Design review of a nanobody against a Proteinivorax DUF2087 domain-containing protein

The site on this DUF2087 domain-containing protein from Proteinivorax poses a problem of mixed chemistry. Its helices and loops carry acidic and basic side chains close together, with nonpolar groups scattered among them. A binder has to cover this surface while compensating polar groups for the water they lose, and a charge that attracts one residue may repel its neighbor. All effects on binding described here come from a structure prediction model, as do the structures, and none is measured in a laboratory.

Target sequence: MNEIFETTQAQQEKIIKNYFEENEKLKLKQMPAKQKRKAVILKRIAEEFNPDSKYTEKEVNDLIENIYPDYVTIRRYLIEFGFMERTKDGSKYWIKR

Starting nanobody: QVQLVETGGGLVQTGGSLRLSCKASGRVSDLKSIGWFRQAPGKERDFVAKIGLIFGLITYADSVKGRFTISRDNASNMVYLLMNNLKPEDTAVYYCAAEPTLAAQKKKGPKYLYWGQGTQVTVSS

The predicted pose of the binder on its target:
């Protein structure tokens, strides 16, 4: 069941090409509706974080805002899709390996 | 901060194969991707391929898709470009280049901040 949402490398490349602009800076053009596509765009956004660092919520928001204006939605999705973790009180965020 | 060193260039006949290697050293955790570019004589530098260092996301230029394969070895900080079915138009100096994460790039600057010295690939008829 969960495997039905897996994407190939070719599918991931195509989704990224369609949903992002990356001239000088990475920009997400729109939020996809499908879970499979969301997972790919979130994975791409997660790559913008240093995997050895811990971030405050404001730092996460500021980073995401450079990519997409609705940073609250992206931040929640990064946790929900399992690309990031956080403390219970939300004081620190980090990339899940 | 980050050093990149390419190896594996050389002379090969049309239809042949080469594998380029890029060794990254230094503050590799500041990087989001490593990629390959090439520059033929009298031409602008062209994107070839890149691979994400956290989740392995790959992008190819259309001109090399299906012929070139980018991969990495996480343990050794090596990125490879396997070039199959080489053509004379693939002749160029190939450069390894790296993008910092947005978190590591505090000031506005070029997208690819770190560059290797380049390795010559020559494909003869």
């Amino acid at each position: 069941m969960n495997e039905i949402f897996e994407t190939t490398q070719a599918q991931q490349e195509k989704i990224i090409k369609n949903y992002f602009e990356e001239n000088e800076k990475l920009k997400l053009k729109q939020m996809p509706a499908k879970q499979k596509r969301k997972a790919v765009i979130l994975k791409r956004i997660a790559e913008e974080f240093n995997p050895d660092s811990k971030y405050t919520e404001k730092e996460v928001n500021d980073l995401i805002e450079n990519i997409y204006p609705d940073y609250v939605t992206i931040r929640r999705y990064l946790i929900e899709f399992g690309f990031m973790e956080r403390t219970k009180d939300g004081s620190k965020y980090w990339i899940k390996r | 901060q980050v050093q990149l060193v390419e190896t594996g260039g050389g002379l090969v006949q049309t239809g042949g194969s080469l594998r380029l290697s890029c060794k990254a050293s230094g503050r590799v955790s500041d990087l989001k991707s490593i990629g390959w570019f090439r520059q033929a004589p009298g031409k602008e530098r062209d994107f070839v391929a890149k691979i994400g260092l956290i989740f392995g996301l790959i992008t190819y230029a259309d001109s090399v898709k299906g012929r070139f394969t980018i991969s990495r070895d996480n343990a050794s900080n090596m990125v490879y470009l396997l070039m199959n079915n080489l053509k004379p138009e693939d002749t160029a100096v190939y450069y390894c280049a790296a993008e910092p994460t947005l978190a590591a790039q505090k000031k506005k600057g070029p997208k690819y901040l770190y560059w290797g010295q380049g390795t010559q690939v020559t494909v003869s008829s």

Residues are numbered sequentially along each chain, without an antibody numbering scheme. Every swap is in the nanobody, and each trial is built on and compared with the parent sequence, meaning the best design up to that point.

Trial 1 makes L57I+I58D in CDR2, and predicted binding is reduced. In the parent sequence, L57 lies among target Q12, I16, K43, R44 and E47, while binder I58 rests on target Q9. The variant has no reliable placement, so its contacts are unknown. Altered branching at 57 or the new charge at 58 could be responsible. The starting design is kept.

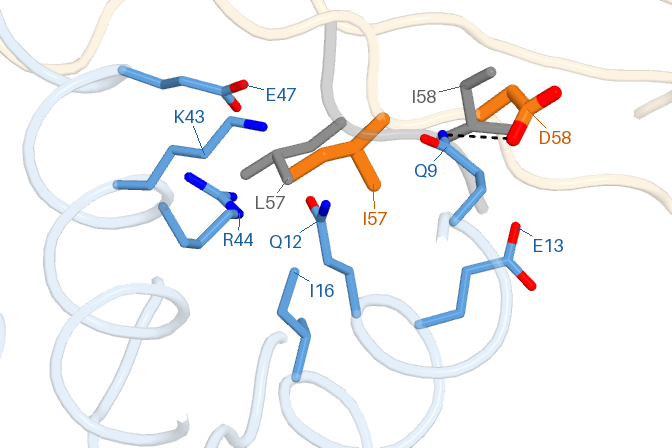
L57I+I58D near target Q9, Q12, I16, K43, R44 and E47, with old side chains in gray, new ones in orange and target residues in blue. Here and below, any dashes link polar atoms that lie close in one sampled model; the discussion ignores those that don't recur across predictions.

Trial 2, I54F+K111R, leaves predicted binding essentially unchanged. In CDR2, I54 touches target E47 and P51, whereas phenylalanine keeps P51 and trades E47 for I95 and R97. In CDR3, arginine preserves the lysine's salt bridge and hydrogen bond to target E22 and adds a bond to the N23 backbone. These contacts bring no net gain, and neither swap is retained.

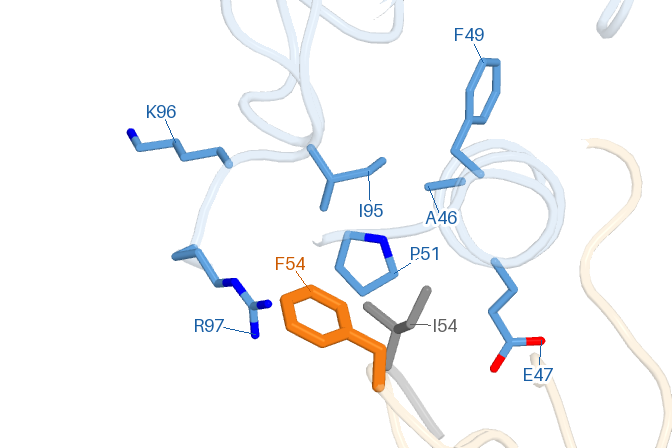
I54F beside target E47, P51, I95 and R97.

Trial 3 tests I54L, and predicted binding is greatly improved. Leucine leaves target P51 and settles against A46, E47 and I95, while neighboring binder F55 loses its contact with target E47. Leucine and isoleucine have the same size and similar hydrophobicity, so shape is the likely explanation: branching farther from the backbone seems to suit the space between the target's helix and strand. I54L joins the parent sequence.

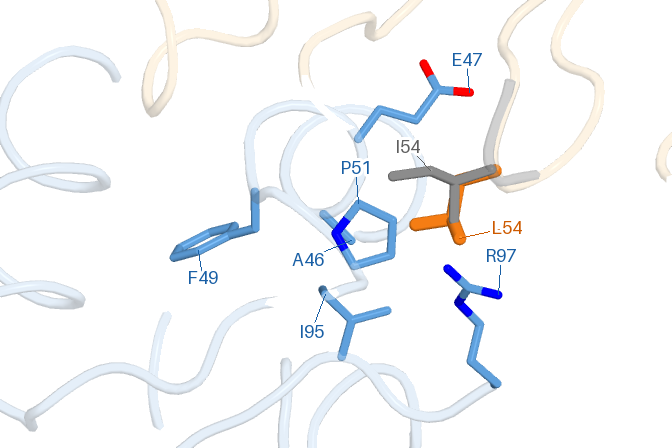
I54L among target A46, E47, P51 and I95.

Trial 4, F55D+I58Y, is predicted to be strongly deleterious. Binder F55 normally lies against target K43, A46 and F83, and binder I58 touches target Q9 and bonds to it through the backbone. The variant cannot be placed with confidence. Replacing an aromatic ring with a carboxylate near target E47 is plausibly costly, but the tyrosine may contribute too. Both swaps are dropped.

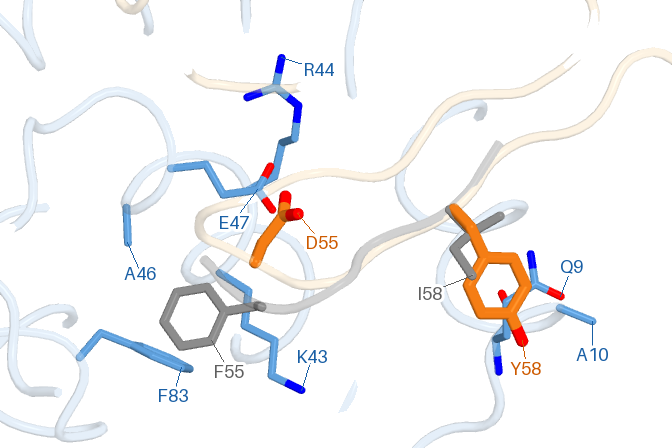
F55D+I58Y laid onto the earlier design's pose, with target Q9, K43, A46, E47 and F83.

Trial 5 introduces E99R in CDR3, and predicted binding is sharply reduced. The original glutamate sits near target E22, a like charge. Arginine turns this into a salt bridge but comes close to the positive target R44, and binder L102 loses contact with target N66. One repulsion appears to replace another, although the contacts do not fully explain so large a loss. The parent sequence stays as it is.

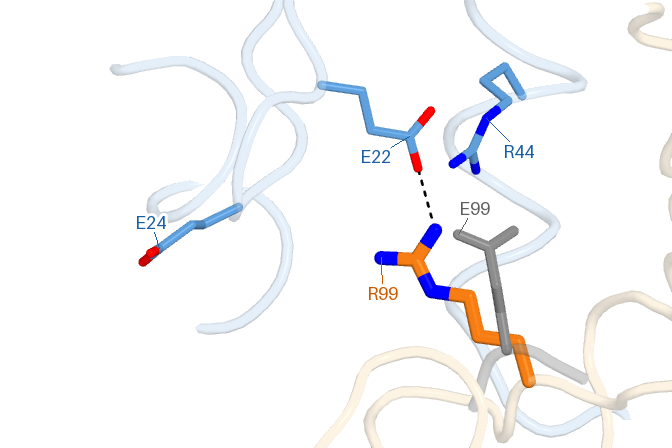
E99R near target E22, E24 and R44.

Trial 6, S29T in CDR1, is predicted to be neutral. Serine touches target D52, and threonine reaches P51 as well. The extra methyl group apparently fits beside this target loop without burying enough surface to matter, and serine is kept.

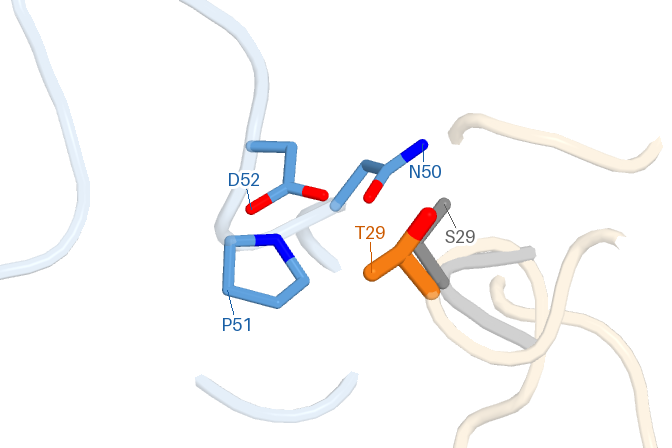
S29T beside target N50, P51 and D52.

Trial 7 makes L57H, which is predicted to be very harmful. Leucine spans two target helices, contacting Q12 and I16 on one and K43, R44 and E47 on the other. With histidine, no dependable complex emerges. Long charged side chains have hydrocarbon stems, and together with target I16 these probably form a nonpolar seat that a polar ring fills poorly. Leucine stays.

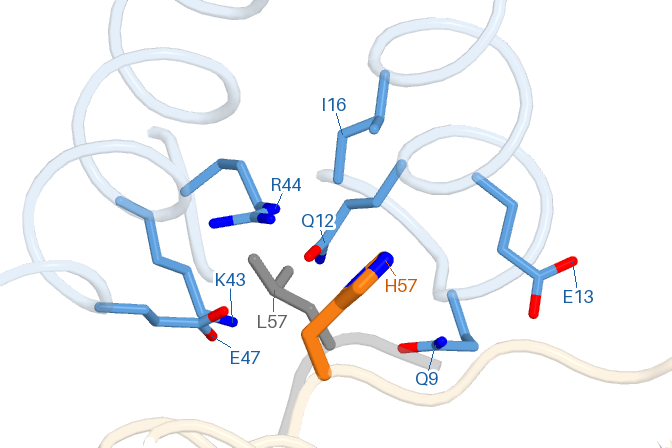
L57H among target Q12, I16, K43, R44 and E47.

Trial 8 makes K32A in CDR1, and predicted binding is improved. The lysine forms salt bridges with target E22 and E48 but also lies close to R44. Alanine only grazes target E47 and E48. Elsewhere, the backbones of binder F55 and Y60 gain hydrogen bonds to target E47 and K17 respectively, and F55 loses contact with target A46. The salt bridges may have been worth less than the cost of confining a lysine beside an arginine. K32A is carried forward with I54L.

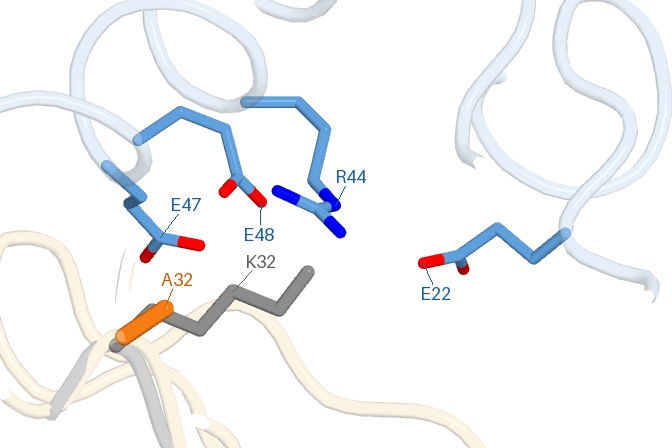
K32A near target E22, R44, E47 and E48.

Trial 9, G52D in CDR2, greatly reduces predicted binding. Glycine makes only glancing contact with target E47, and the aspartate variant has no convincing bound arrangement. Placing a carboxylate next to that glutamate is a likely source of repulsion, so the swap's charge is the first suspect. It is discarded.

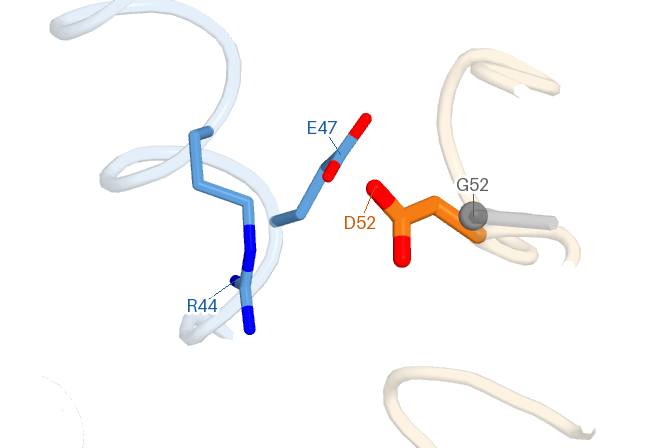
G52D beside target R44 and E47.

Trial 10 combines F55L+I58Y and is predicted to be highly deleterious. In the parent sequence, F55 rests on target K43 and F83 with its backbone bonded to E47, and binder I58 touches target Q9. The variant's position is too uncertain to read contacts from. Keeping 55 hydrophobic does not rescue a design carrying I58Y, but the two effects cannot be separated. Neither swap is kept.

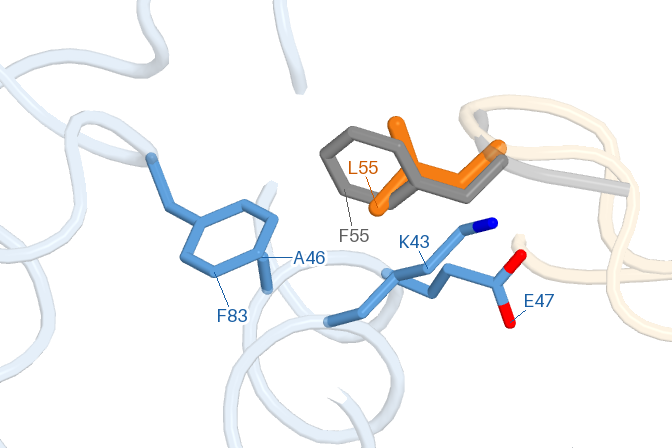
F55L near target K43, A46, E47 and F83.

Trial 11 tests G52Y, and predicted binding is about unchanged. Where glycine hardly reaches the target, tyrosine lies against R44 and E47 and hydrogen bonds to E22 and R44. Contacts with target E47 also shift, with gains for binder L54 and F55 and a loss for L57. There is evidently room for a large side chain, which supports charge as the trouble with aspartate. Glycine remains in the parent sequence.

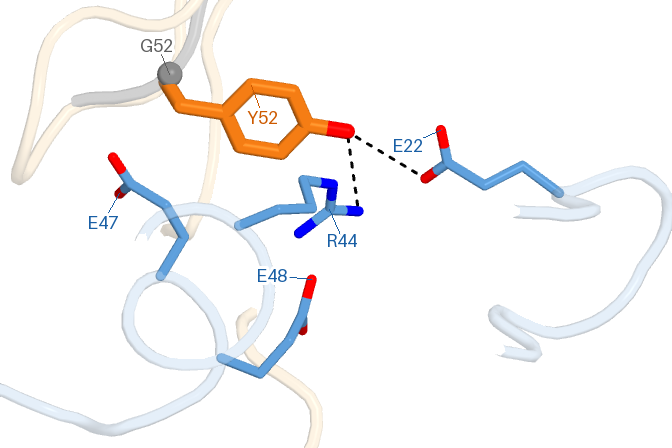
G52Y among target E22, R44, E47 and E48.

Trial 12, L57F, is predicted to be severely harmful. Phenylalanine keeps all of leucine's target partners and adds V40, while binder S29, F55 and G56 gain contacts. However, binder L54 comes away from target A46 and I95, and binder Y60 loses its backbone bond to target E13. The larger ring may push neighboring parts of the nanobody out of place, at a cost the added contacts do not repay. The swap is dropped.

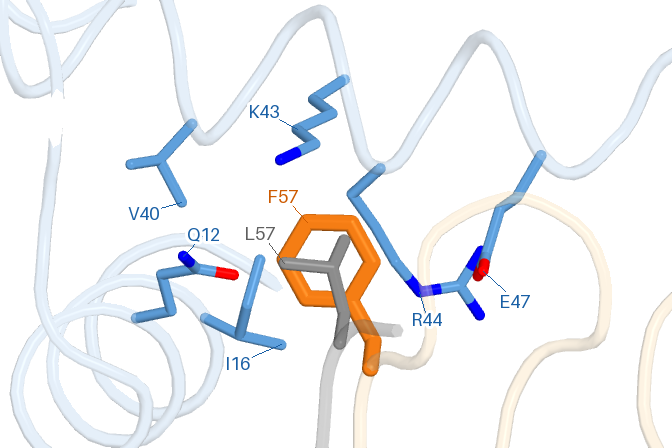
L57F among target Q12, I16, V40, K43, R44 and E47.

Trial 13 makes F55I, and predicted binding is greatly reduced. The phenylalanine's contacts with target K43, F83 and E47 give way to a complex too uncertain to interpret. This single swap shows that hydrophobicity alone is insufficient at 55. The reach and flat face of the ring probably matter, and phenylalanine is retained.

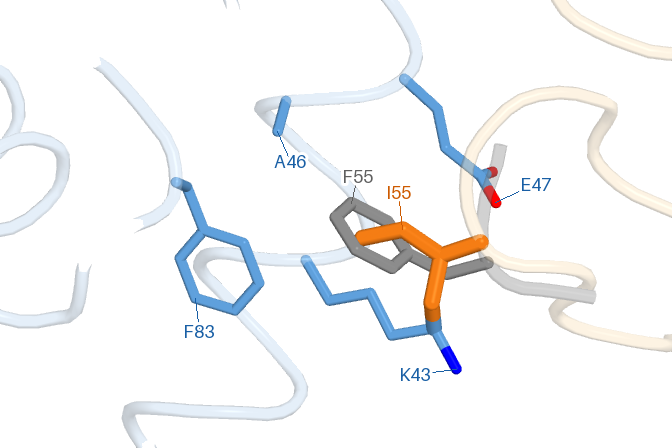
F55I beside target K43, A46, E47 and F83.

Trial 14, L54H+F55R, is predicted to be strongly deleterious. Histidine touches target P51 in place of leucine's A46, E47 and I95. Arginine keeps the phenylalanine's partners and adds hydrogen bonds to the backbone of target F83 and K96, and some CDR3 contacts shift. The new polar bonds seem a poor exchange for nonpolar packing, though the loss cannot be assigned to either swap alone. Both are discarded.

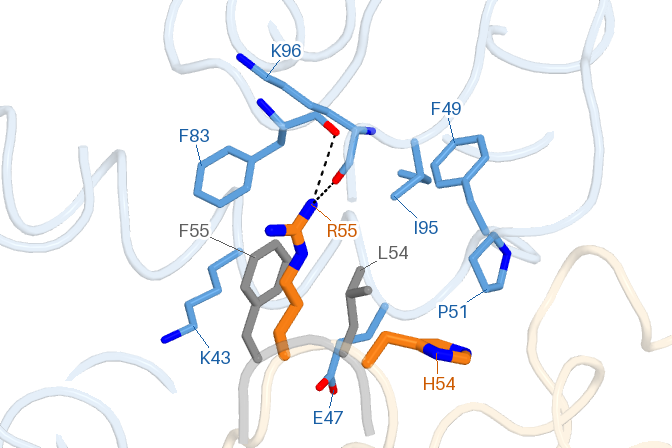
L54H+F55R with target K43, E47, P51, F83, I95 and K96.

Trial 15 pairs L57Q+A103L, and predicted binding is reduced by a wide margin. Binder L57 sits between the target helices, while A103 in CDR3 touches target F49 and Y55 and shares a backbone hydrogen bond with E48. No trustworthy placement is found for the variant. Glutamine may be too polar for its site, leucine too bulky for its own, or both. The parent sequence stands.

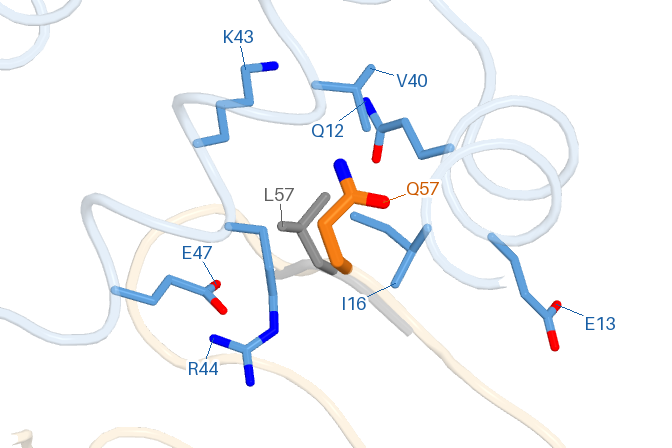
L57Q laid onto the earlier design's pose, with target Q12, I16, K43, R44 and E47.

Trial 16, D30G in CDR1, is predicted to be harmless. Aspartate hydrogen bonds to target N50, which glycine scarcely contacts, and binder E99 gains a salt bridge with target R44. The lost bond is either of little value or offset by that gain. The swap is not carried forward.

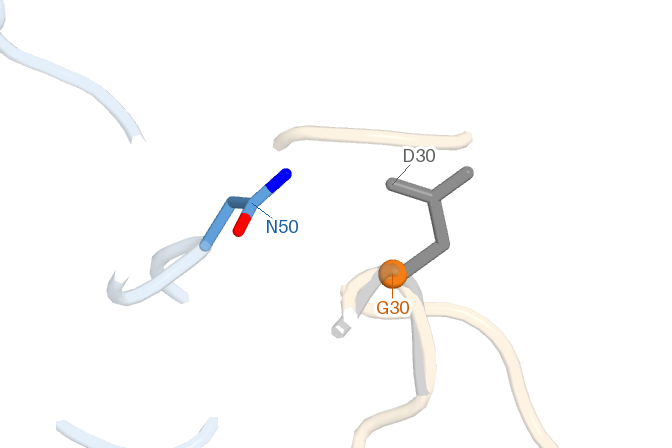
D30G beside target N50.

Trial 17 makes T101S in CDR3, with predicted binding essentially unchanged. Threonine touches target E48 and F49, and serine keeps only E48. Binder L102 loses its backbone-to-backbone bond with target E48, while binder E99 pairs with target R44. The threonine methyl seems dispensable, but removing it offers no advantage and T101 stays.

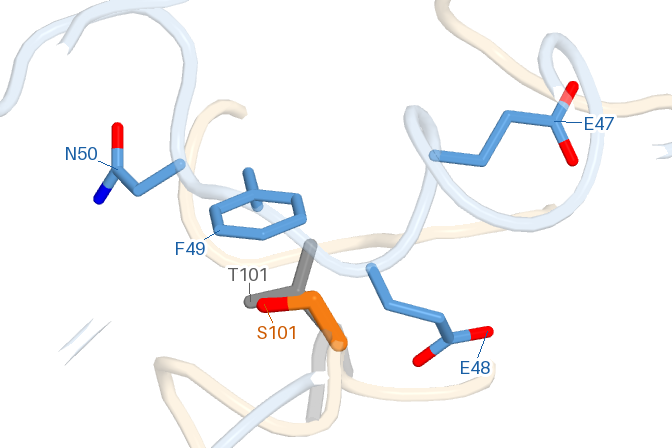
T101S near target E47, E48, F49 and N50.

Trial 18, E99R+P110T in CDR3, is predicted to be beneficial. Binder position 99 no longer holds a negative charge near target E22, and the arginine forms a salt bridge with E48, although it remains close to R44. Proline at 110 has no steady target contact, whereas threonine hydrogen bonds to the backbone of target N23 and E24, pairs its own backbone with E24, and lies against E24, K25 and L26. Binder K108 gains contact with target N66, and binder K111 loses its salt bridge to target E22.

Threonine supplies a hydroxyl and a backbone NH, both absent in proline, which plausibly suit this target loop. Still, P110T is never tested alone. The earlier E99R variant also had binder K32, whose removal may free target E48 for the arginine. The credit therefore belongs to the pair, and both swaps are kept.

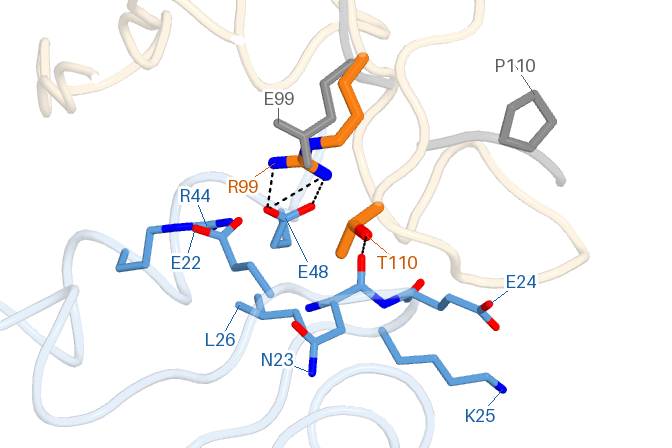
E99R+P110T with the old binder laid onto the new pose, near target E22, N23, E24, K25, L26, R44 and E48.

The best design overall is I54L+K32A+E99R+P110T. Its predicted binding is greatly improved over the start, and its interface is modelled with confidence.

Final nanobody: QVQLVETGGGLVQTGGSLRLSCKASGRVSDLASIGWFRQAPGKERDFVAKIGLLFGLITYADSVKGRFTISRDNASNMVYLLMNNLKPEDTAVYYCAARPTLAAQKKKGTKYLYWGQGTQVTVSS

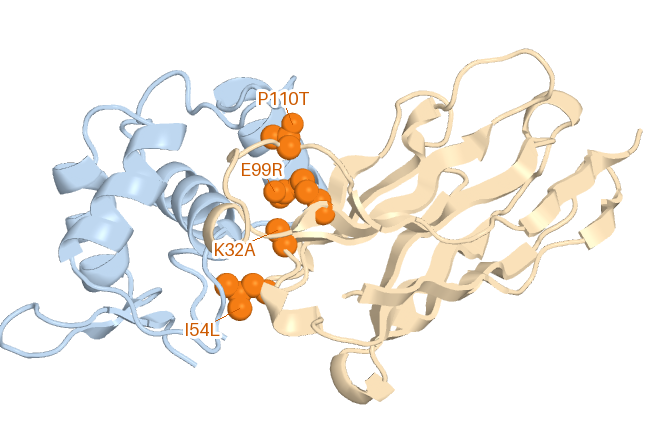
The whole final complex, with the target in pale blue, the binder in pale orange and side chains that differ from the start as orange spheres.

The predictions favor a binder with closely fitted nonpolar side chains in CDR2: leucine at 54 against target A46, E47 and I95, phenylalanine at 55 against target K43 and F83, and leucine at 57 between the helices bearing target I16 and R44. Around this core, they favor alanine over lysine at binder 32 and, in that background, arginine at 99 together with threonine at 110, which engage target E48 and the loop from N23 to L26. The modelled interface also uses the backbones of binder L102 and A103 against target E48, and framework Y60, D62 and K65 against target E13 and K17, although no trial isolates their value.

The predictions disfavor either ring tried at binder 57, isoleucine at 55, an acid at 52, and E99R alone while K32 is present. Designs with polar swaps at 54 or 55, or changes at 58 or 103, also fare poorly, but that evidence comes only from paired swaps. Binder positions 29, 30 and 101 tolerate the changes tried, as 52 tolerates tyrosine, without gain. On this target, extra contacts and salt bridges are an unreliable guide to predicted binding, and each needs to be weighed against nearby like charges and the fit of the CDR2 core.